The binder covers a surface of ArdA, an antirestriction protein from Enterococcus, made of an acidic strand, a proline-bearing loop and neighbouring helices.

Target sequence: MEKVFVENLHVRNQGNLKGDWFELPVSIDHMNRKLGLEDGDEHIITDFESPFPIGEYDDLEELNELAELLKDLPSGYKNNLAEIKDAFFSDIREAIEDYEEIIHLPEVYNDKDYGNHLVEEGLFEVPENLRSYIDEEALGRDCRFEGNIIYTEDGAFYK

Starting 64-residue minibinder: RKIKRYRRAGPGAYIVVTYDEDTGEAVIRDQDGELLFEAPVSPEELEELIEIYKEYVEEEERRR

A model of the two together, with the target as the first chain:
């Protein structure tokens, strides 16, 4: 699923194109043969299709390992990987490896949903006779400011 | 349902493509979050738009 477009850098510097798409993980020997890369020749990653942005000179061995680790991620987490990484982690590998540290609330999209979740799950205790008086949006907002939660189109994620 | 993928638009630049498989709605943003395109499209039309907006973002970045 994840893939990169890789070019022979020497050929590119001559003004020509020798490149192809490769799915990750890629056999580097196979790639080198297909692109005419001999010992000491360099490649450049000039396009990609992935759940996070890839740099021109990112290490292919590292990208191969990340692609394998991505297979374990729930689809909603993977679809929001860049945002989750920015909110909770230092780098993309941590975000992928430590995905089990993040809780996904697929039906929570805003502060009101979050406040309702907190009451329904008993995380904010309220007497039954006062339940209808709770300002759930204010509760969710206050808890969001005291904690670390993000809202996405696939629901909420928090640590 | 919605699939988000990143595509390179040039040195240090990329676009973020979101496609809703249920509605056919595509959203394309640049690396700064600026909306570039939003409409229902076929998958074939989407690939053409991706190439157009990659070139657009690349050109805008060269002017910086």
């Amino acid at each position: 699923m994840e893939k990169v477009f890789v070019e022979n850098l020497h050929v590119r510097n001559q003004g020509n194109l020798k490149g192809d798409w490769f799915e990750l993980p890629v056999s580097i020997d196979h790639m080198n043969r297909k692109l005419g890369l001999e010992d000491g020749d360099e490649h450049i990653i000039t396009d990609f299709e992935s759940p996070f942005p890839i740099g021109e000179y990112d290490d292919l061995e590292e990208l191969n390992e990340l692609a394998e680790l991505l297979k374990d991620l729930p689809s909603g987490y993977k679809n929001n990987l860049a945002e989750i990484k920015d909110a909770f982690f230092s780098d993309i590998r941590e975000a992928i490896e430590d995905y089990e540290e993040i809780i996904h609330l697929p039906e929570v999209y805003n502060d009101k949903d979050y406040g309702n979740h907190l009451v329904e799950e008993g995380l904010f205790e309220v007497p039954e006779n006062l339940r209808s008086y709770i300002d759930e949006e204010a509760l969710g907002r206050d808890c969001r400011f005291e904690g670390n939660i993000i809202y996405t189109e696939d629901g909420a994620f928090y640590k | 349902r919605k699939i988000k993928r990143y595509r390179r638009a040039g040195p240090g630049a990329y676009i973020v493509v979101t496609y809703d498989e249920d509605t056919g709605e595509a959203v394309i943003r640049d690396q700064d979050g600026e909306l570039l395109f939003e409409a229902p499209v076929s998958p074939e039309e989407l690939e053409e738009l991706i190439e157009i907006y990659k070139e657009y973002v690349e050109e805008e970045e060269r002017r910086r």

The binder's first strand pairs with the target's strand at S50, and the binder's Y6 rests against the target's F48, P51, F52, P53 and A82. All structures and outcomes here are computed predictions, not measurements. Mutations are always in the binder, and each trial starts from the parent, the best design so far.

## Trial 1: positions 8 and 17

R8 lies against the target's T46 to F48 and forms a salt bridge with its E56; V17 has no lasting target contact. Does R to Q at position 8, with V to I at position 17, outperform the parent?

Result: No, predicted binding is alike, and the parent stays. Q8 loses E56 but keeps the packing and a backbone hydrogen bond to the target's D47, suggesting that the charge is dispensable.

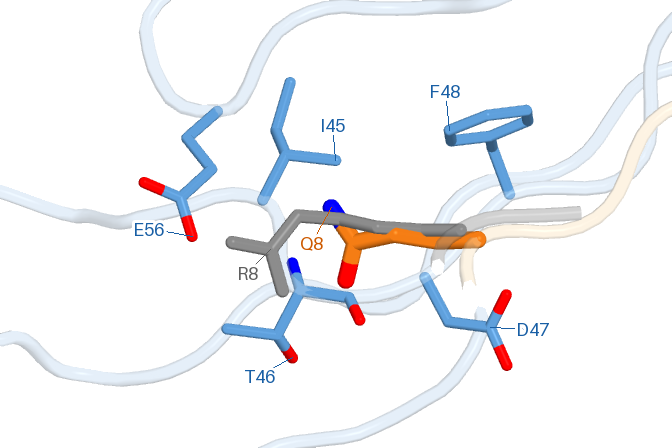
R8Q near the target's T46, D47, F48 and E56, with the old side chain gray, the new orange and target residues blue. Each close-up shows one of several predicted models, with close polar atoms joined by dashes; only those that persist from model to model count as bonds in the text.

## Trial 2: position 39

A39 sits in a loop, without steady target contact. Does A to L at position 39 affect binding?

Result: It seems to: predicted binding improves, and this becomes the parent. L39 makes no steady contact either, but elsewhere contacts rearrange, with K4 gaining a hydrogen bond to the target's N80. The larger side chain may help indirectly, by steadying the binder's fold.

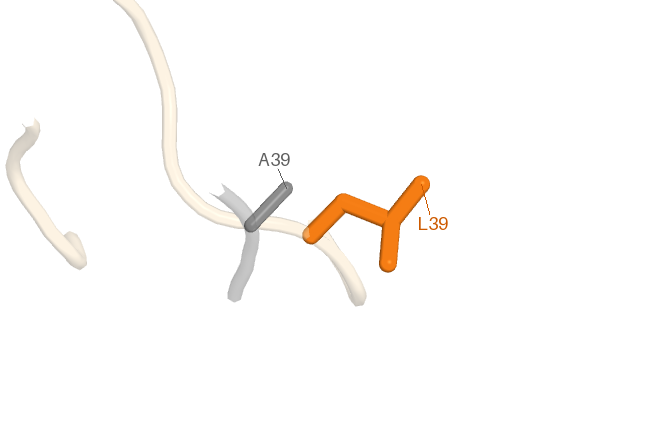
A39L, with no target residue close enough to draw.

## Trial 3: positions 11 and 19

P11, in a loop, grazes the target's E56, while Y19, on the second strand, hydrogen-bonds to its E49. Do P to G at position 11 and Y to F at position 19 leave binding intact?

Result: No, predicted binding is severely impaired, and both are dropped. No reliable pose emerges. Glycine may loosen the loop, and phenylalanine lacks the bonding hydroxyl; either could be responsible.

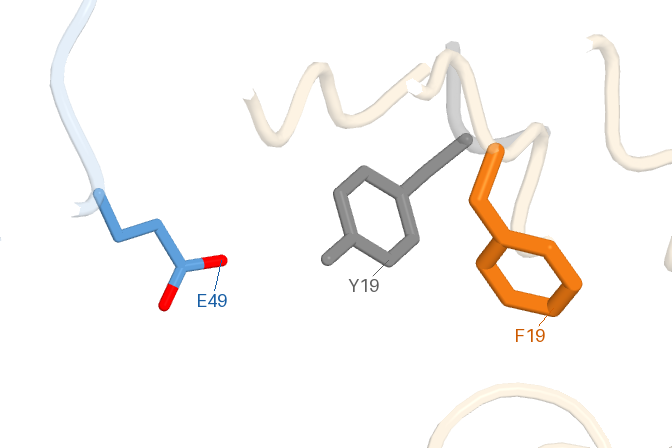
Y19F, overlaid on the parent's pose, near the target's E49.

## Trial 4: position 14

Y14, on the second strand, rests on the target's P53. Does Y to E at position 14 give a better binder?

Result: No, it falls far behind in predicted binding and is discarded. The binder cannot be placed confidently. Aromatic rings stack well on proline, and glutamate probably forfeits that while bringing negative charge to an acidic surface.

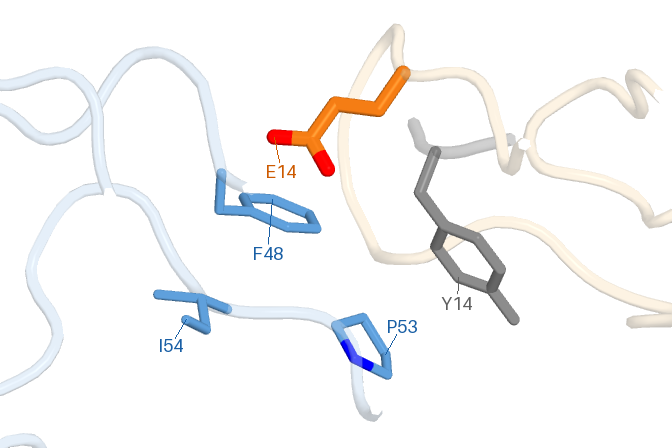
Y14E, overlaid on the parent's pose, near the target's F48, P53 and I54.

## Trial 5: positions 7 and 11

R7 forms a salt bridge with the target's D47, hydrogen-bonds to its F48 backbone and lies against its E49. P11 brushes the target's E56. Do R to K at position 7 and P to I at position 11 alter binding?

Result: They seem to: predicted binding weakens sharply, so the parent stays. With no dependable pose, this trial alone cannot divide the blame.

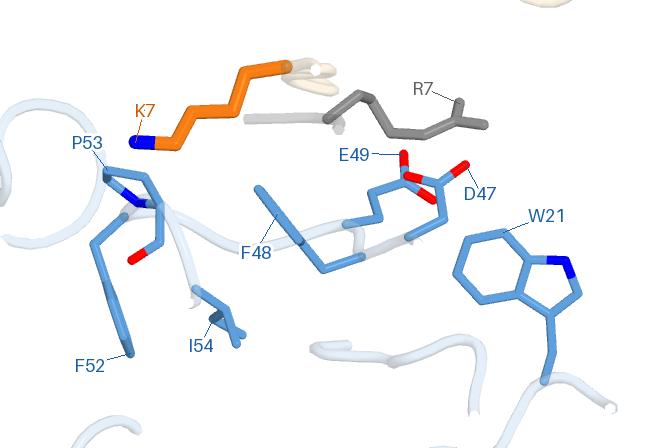
R7K, overlaid on the parent's pose, near the target's D47, F48 and E49.

## Trial 6: positions 1 and 37

R1 forms a salt bridge with the target's D154, and loop residue F37 has no stable contact. Does binding survive R to M at position 1 with F to Y at position 37?

Result: Yes, essentially untouched in the prediction, and the parent is retained. M1 only skims the target's S75, and Y37 stays off the interface. The terminal salt bridge appears to matter little.

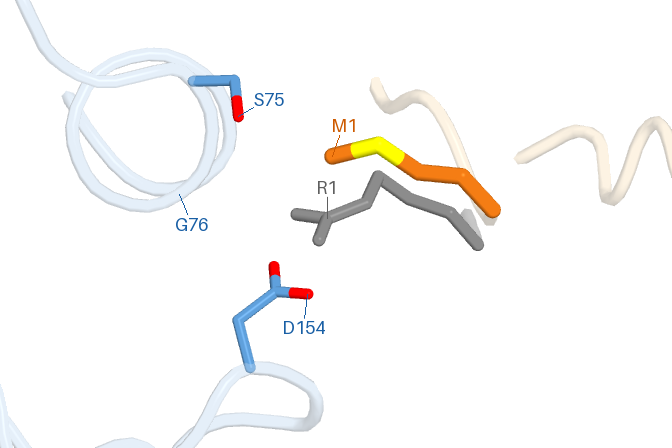
R1M near the target's S75, G76 and D154.

## Trial 7: position 19

Y19 offers its hydroxyl to the target's E49. Does Y to E at position 19 beat the parent?

Result: No, it is predicted to underperform and is set aside. E19 holds no steady target contact. The lost hydrogen bond may contribute, but so may losing a ring that supports the binder's own structure.

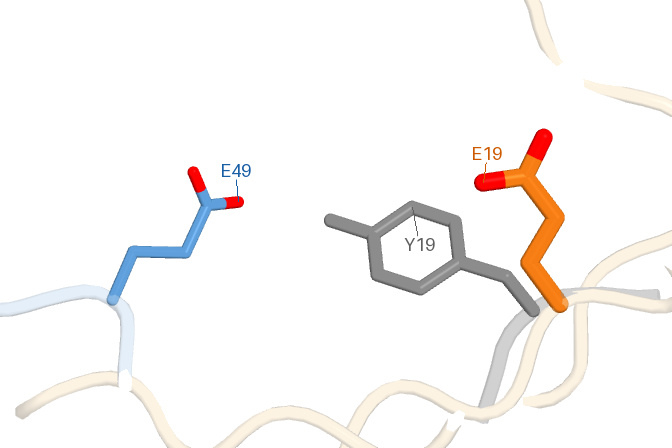
Y19E near the target's E49.

## Trial 8: positions 7 and 8

R7 engages the target's D47 to E49, while R8 lies along its T46 to F48 and hydrogen-bonds to its I54 backbone. Do R to K at position 7 and R to Y at position 8 affect binding?

Result: They seem to: predicted binding falls steeply, and neither is kept. No trustworthy pose remains. R7K is shared with trial 5, making it a suspect, while the effect of Y8 is unresolved.

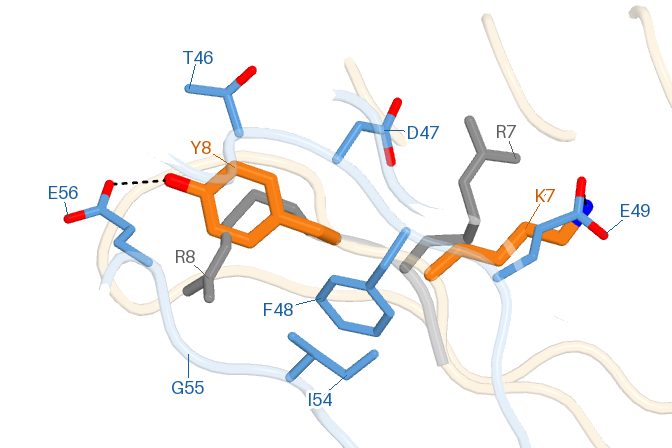
R8Y and R7K near the target's T46 to E49 and I54 to E56.

## Trial 9: position 2

K2, on the first strand, hydrogen-bonds through its backbone to the target's N79. Does K to V at position 2 leave binding intact?

Result: No, predicted binding is greatly impaired, and the parent stays. V2 keeps that bond, although the hydrogen bonds from K4 to the target's N80 and Y19 to its E49 disappear. Losing positive charge near an acidic surface may matter, but the contacts hardly explain so large a drop.

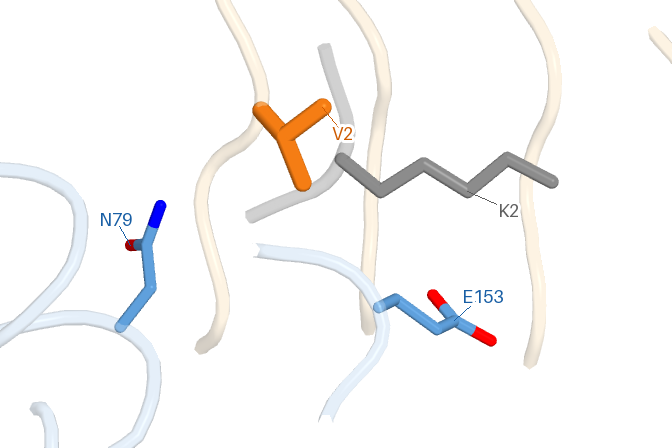
K2V near the target's N79 and E153.

## Trial 10: position 4

K4 hydrogen-bonds to the target's N79 and N80 and pairs with its E83. Does K to R at position 4 outperform the parent?

Result: No, predicted binding is weaker, so lysine stays. R4 keeps the same interactions, while Y19 lets go of the target's E49. The cause is unclear; perhaps the bulkier arginine tip fits this helical patch less well.

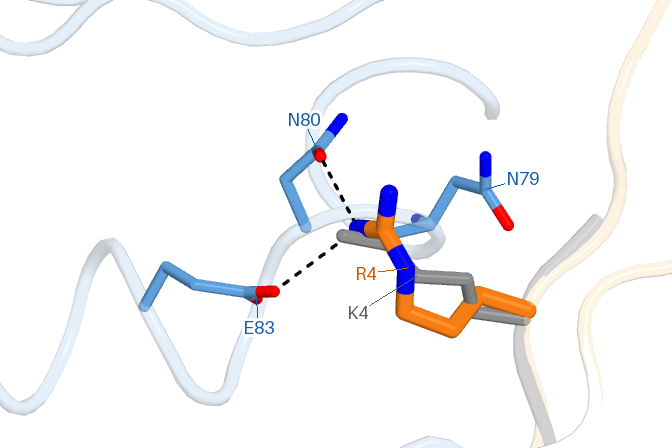
K4R near the target's N79, N80 and E83.

## Trial 11: positions 5 and 56

R5 lies against the target's E49 and S50; Y56, in the binder's helix, has no steady target contact. Do R to Y at position 5 and Y to K at position 56 change binding?

Result: They seem to: predicted binding improves, and both enter the new parent. Y5 rests on the target's E49, and K56 stays off the interface. R7 now also touches the target's W21, R8 regains its salt bridge with the target's E56, and Y19 loses its hydrogen bond. Tyrosine may settle the strand better, but neither mutation is tested alone.

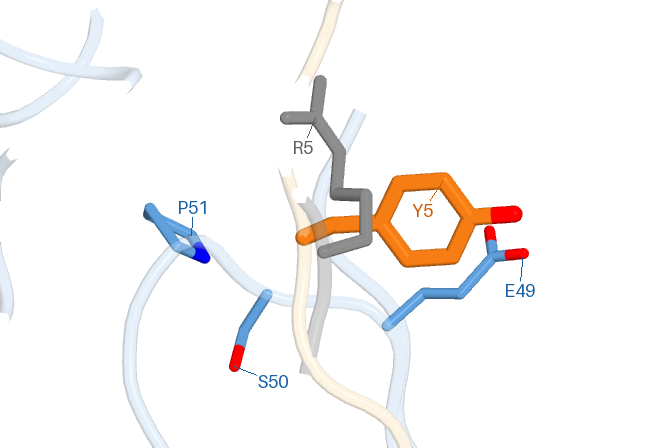
R5Y near the target's E49, S50 and P51.

## Trial 12: position 1

R1 now only brushes the target's S75. Does R to H at position 1 preserve binding?

Result: Yes, predicted binding is much the same, and the parent stays. H1 makes no lasting contact, again suggesting a tolerant terminus.

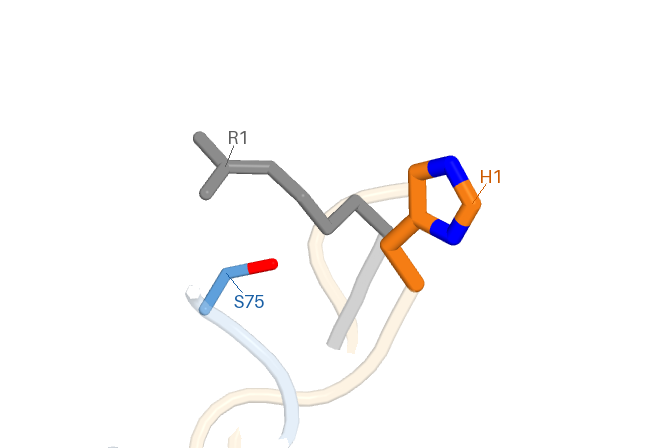
R1H near the target's S75.

## Trial 13: position 19

In this parent, Y19 has no steady target contact. Does Y to R at position 19 bind better?

Result: No, it underperforms in the prediction and is dropped. R19 makes no steady contact either. Since both charges fare worse here, tyrosine may serve the binder's own structure.

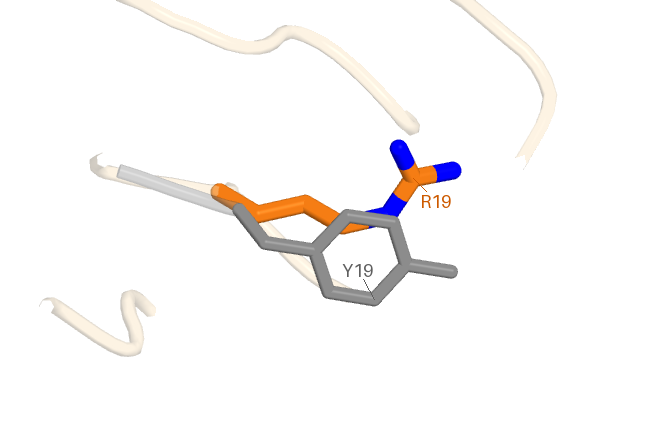
Y19R, with no target residue close enough to draw.

## Trial 14: position 7

R7 touches the target's W21 and E49, pairs with its D47 and hydrogen-bonds to its F48 backbone. Does R to K at position 7, by itself, affect binding?

Result: It seems to: predicted binding weakens greatly, so arginine stays. K7 forms salt bridges with the target's D47 and E49 but loses W21 and the F48 bond. Charge alone appears insufficient: arginine's flat guanidinium group can pack and donate hydrogen bonds in several directions. This could also account for trials 5 and 8.

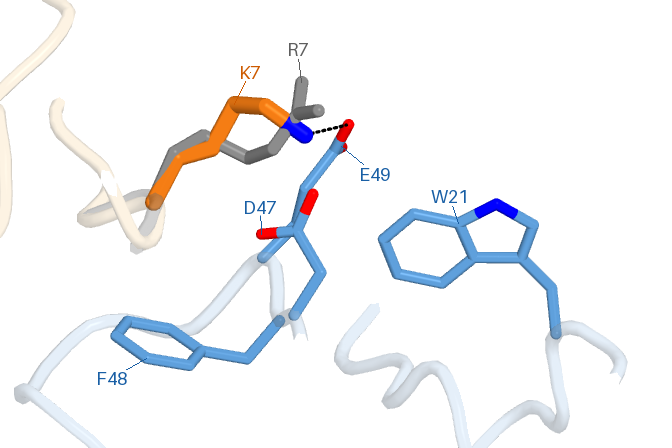
R7K near the target's W21, D47, F48 and E49.

## Trial 15: positions 47 and 56

The binder's E47 and K56 sit in its helix, without steady target contacts. Do E to R at position 47 and K to Y at position 56 leave binding intact?

Result: Yes, predicted binding is essentially unchanged, and the parent stays. Neither new residue engages the target. Restoring Y56 without loss hints that Y5 drives the gain in trial 11, though R47 could mask a cost.

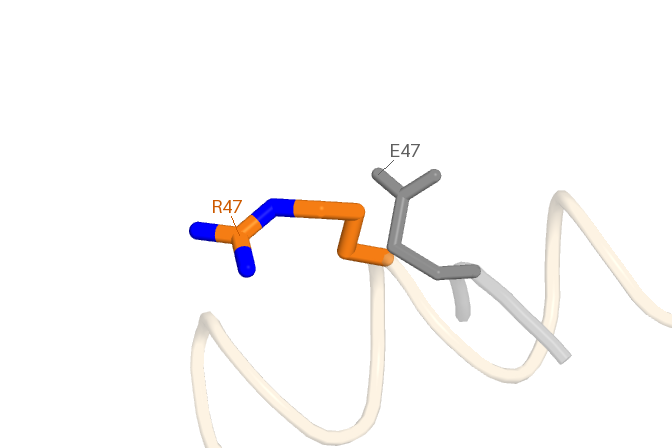
E47R, with no target residue close enough to draw.

## Trial 16: position 7

R7 spans the target's W21, D47, F48 and E49. Does R to I at position 7 outperform the parent?

Result: No, it is predicted to do far worse and is discarded. No convincing pose is found. Isoleucine offers neither charge nor side-chain hydrogen bonds, consistent with this site needing arginine's particular chemistry.

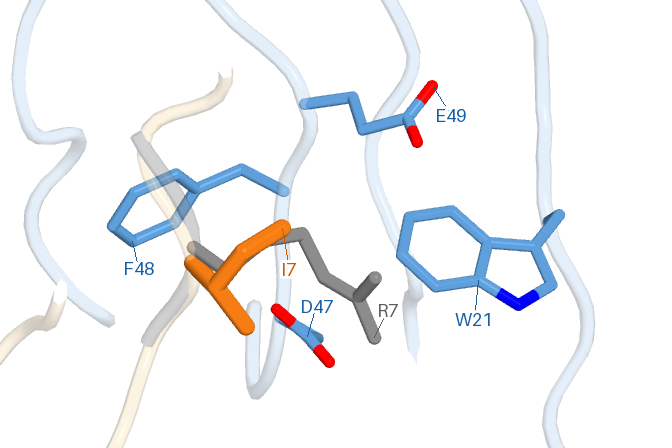
R7I, overlaid on the parent's pose, near the target's W21, D47, F48 and E49.

## What the target wants

The best design carries A39L, R5Y and Y56K. It has a confidently modelled interface and is predicted to bind far better than the starting design.

Final sequence: RKIKYYRRAGPGAYIVVTYDEDTGEAVIRDQDGELLFELPVSPEELEELIEIYKEKVEEEERRR

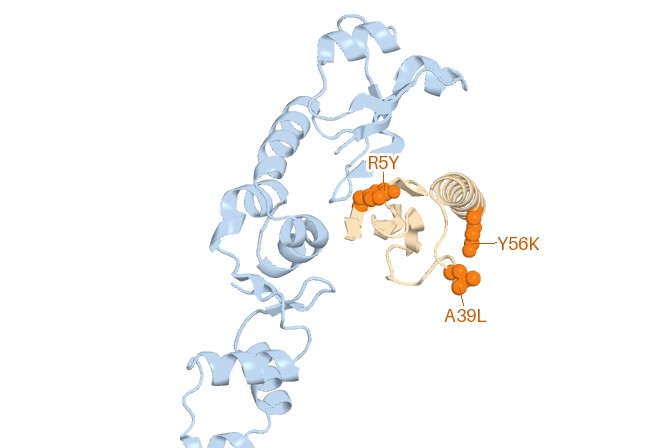
The final complex, with the target pale blue, the binder pale orange and side chains differing from the start as orange spheres.

The predictions favor a binder strand paired with the target's at S50, with R7 engaging the target's W21 and D47 to E49. They favor lysine at position 2, beside the target's N79, and at position 4, facing its N80 and E83. Aromatic side chains supply packing: Y14 on the target's P53, Y5 on its E49, and Y6, never varied, around its F48 and P51 to P53. The binder's K54, also untested, pairs with the target's D47. Away from direct contact, L39 and Y19 are preferred, while position 1 tolerates change and position 8 appears to accept glutamine.

The modelled outcomes argue against lysine or isoleucine at position 7, valine at 2, arginine at 4, glutamate at 14, and glutamate or arginine at 19. Even on this acidic surface, the predictions favor a side chain's shape and hydrogen bonding as well as its charge.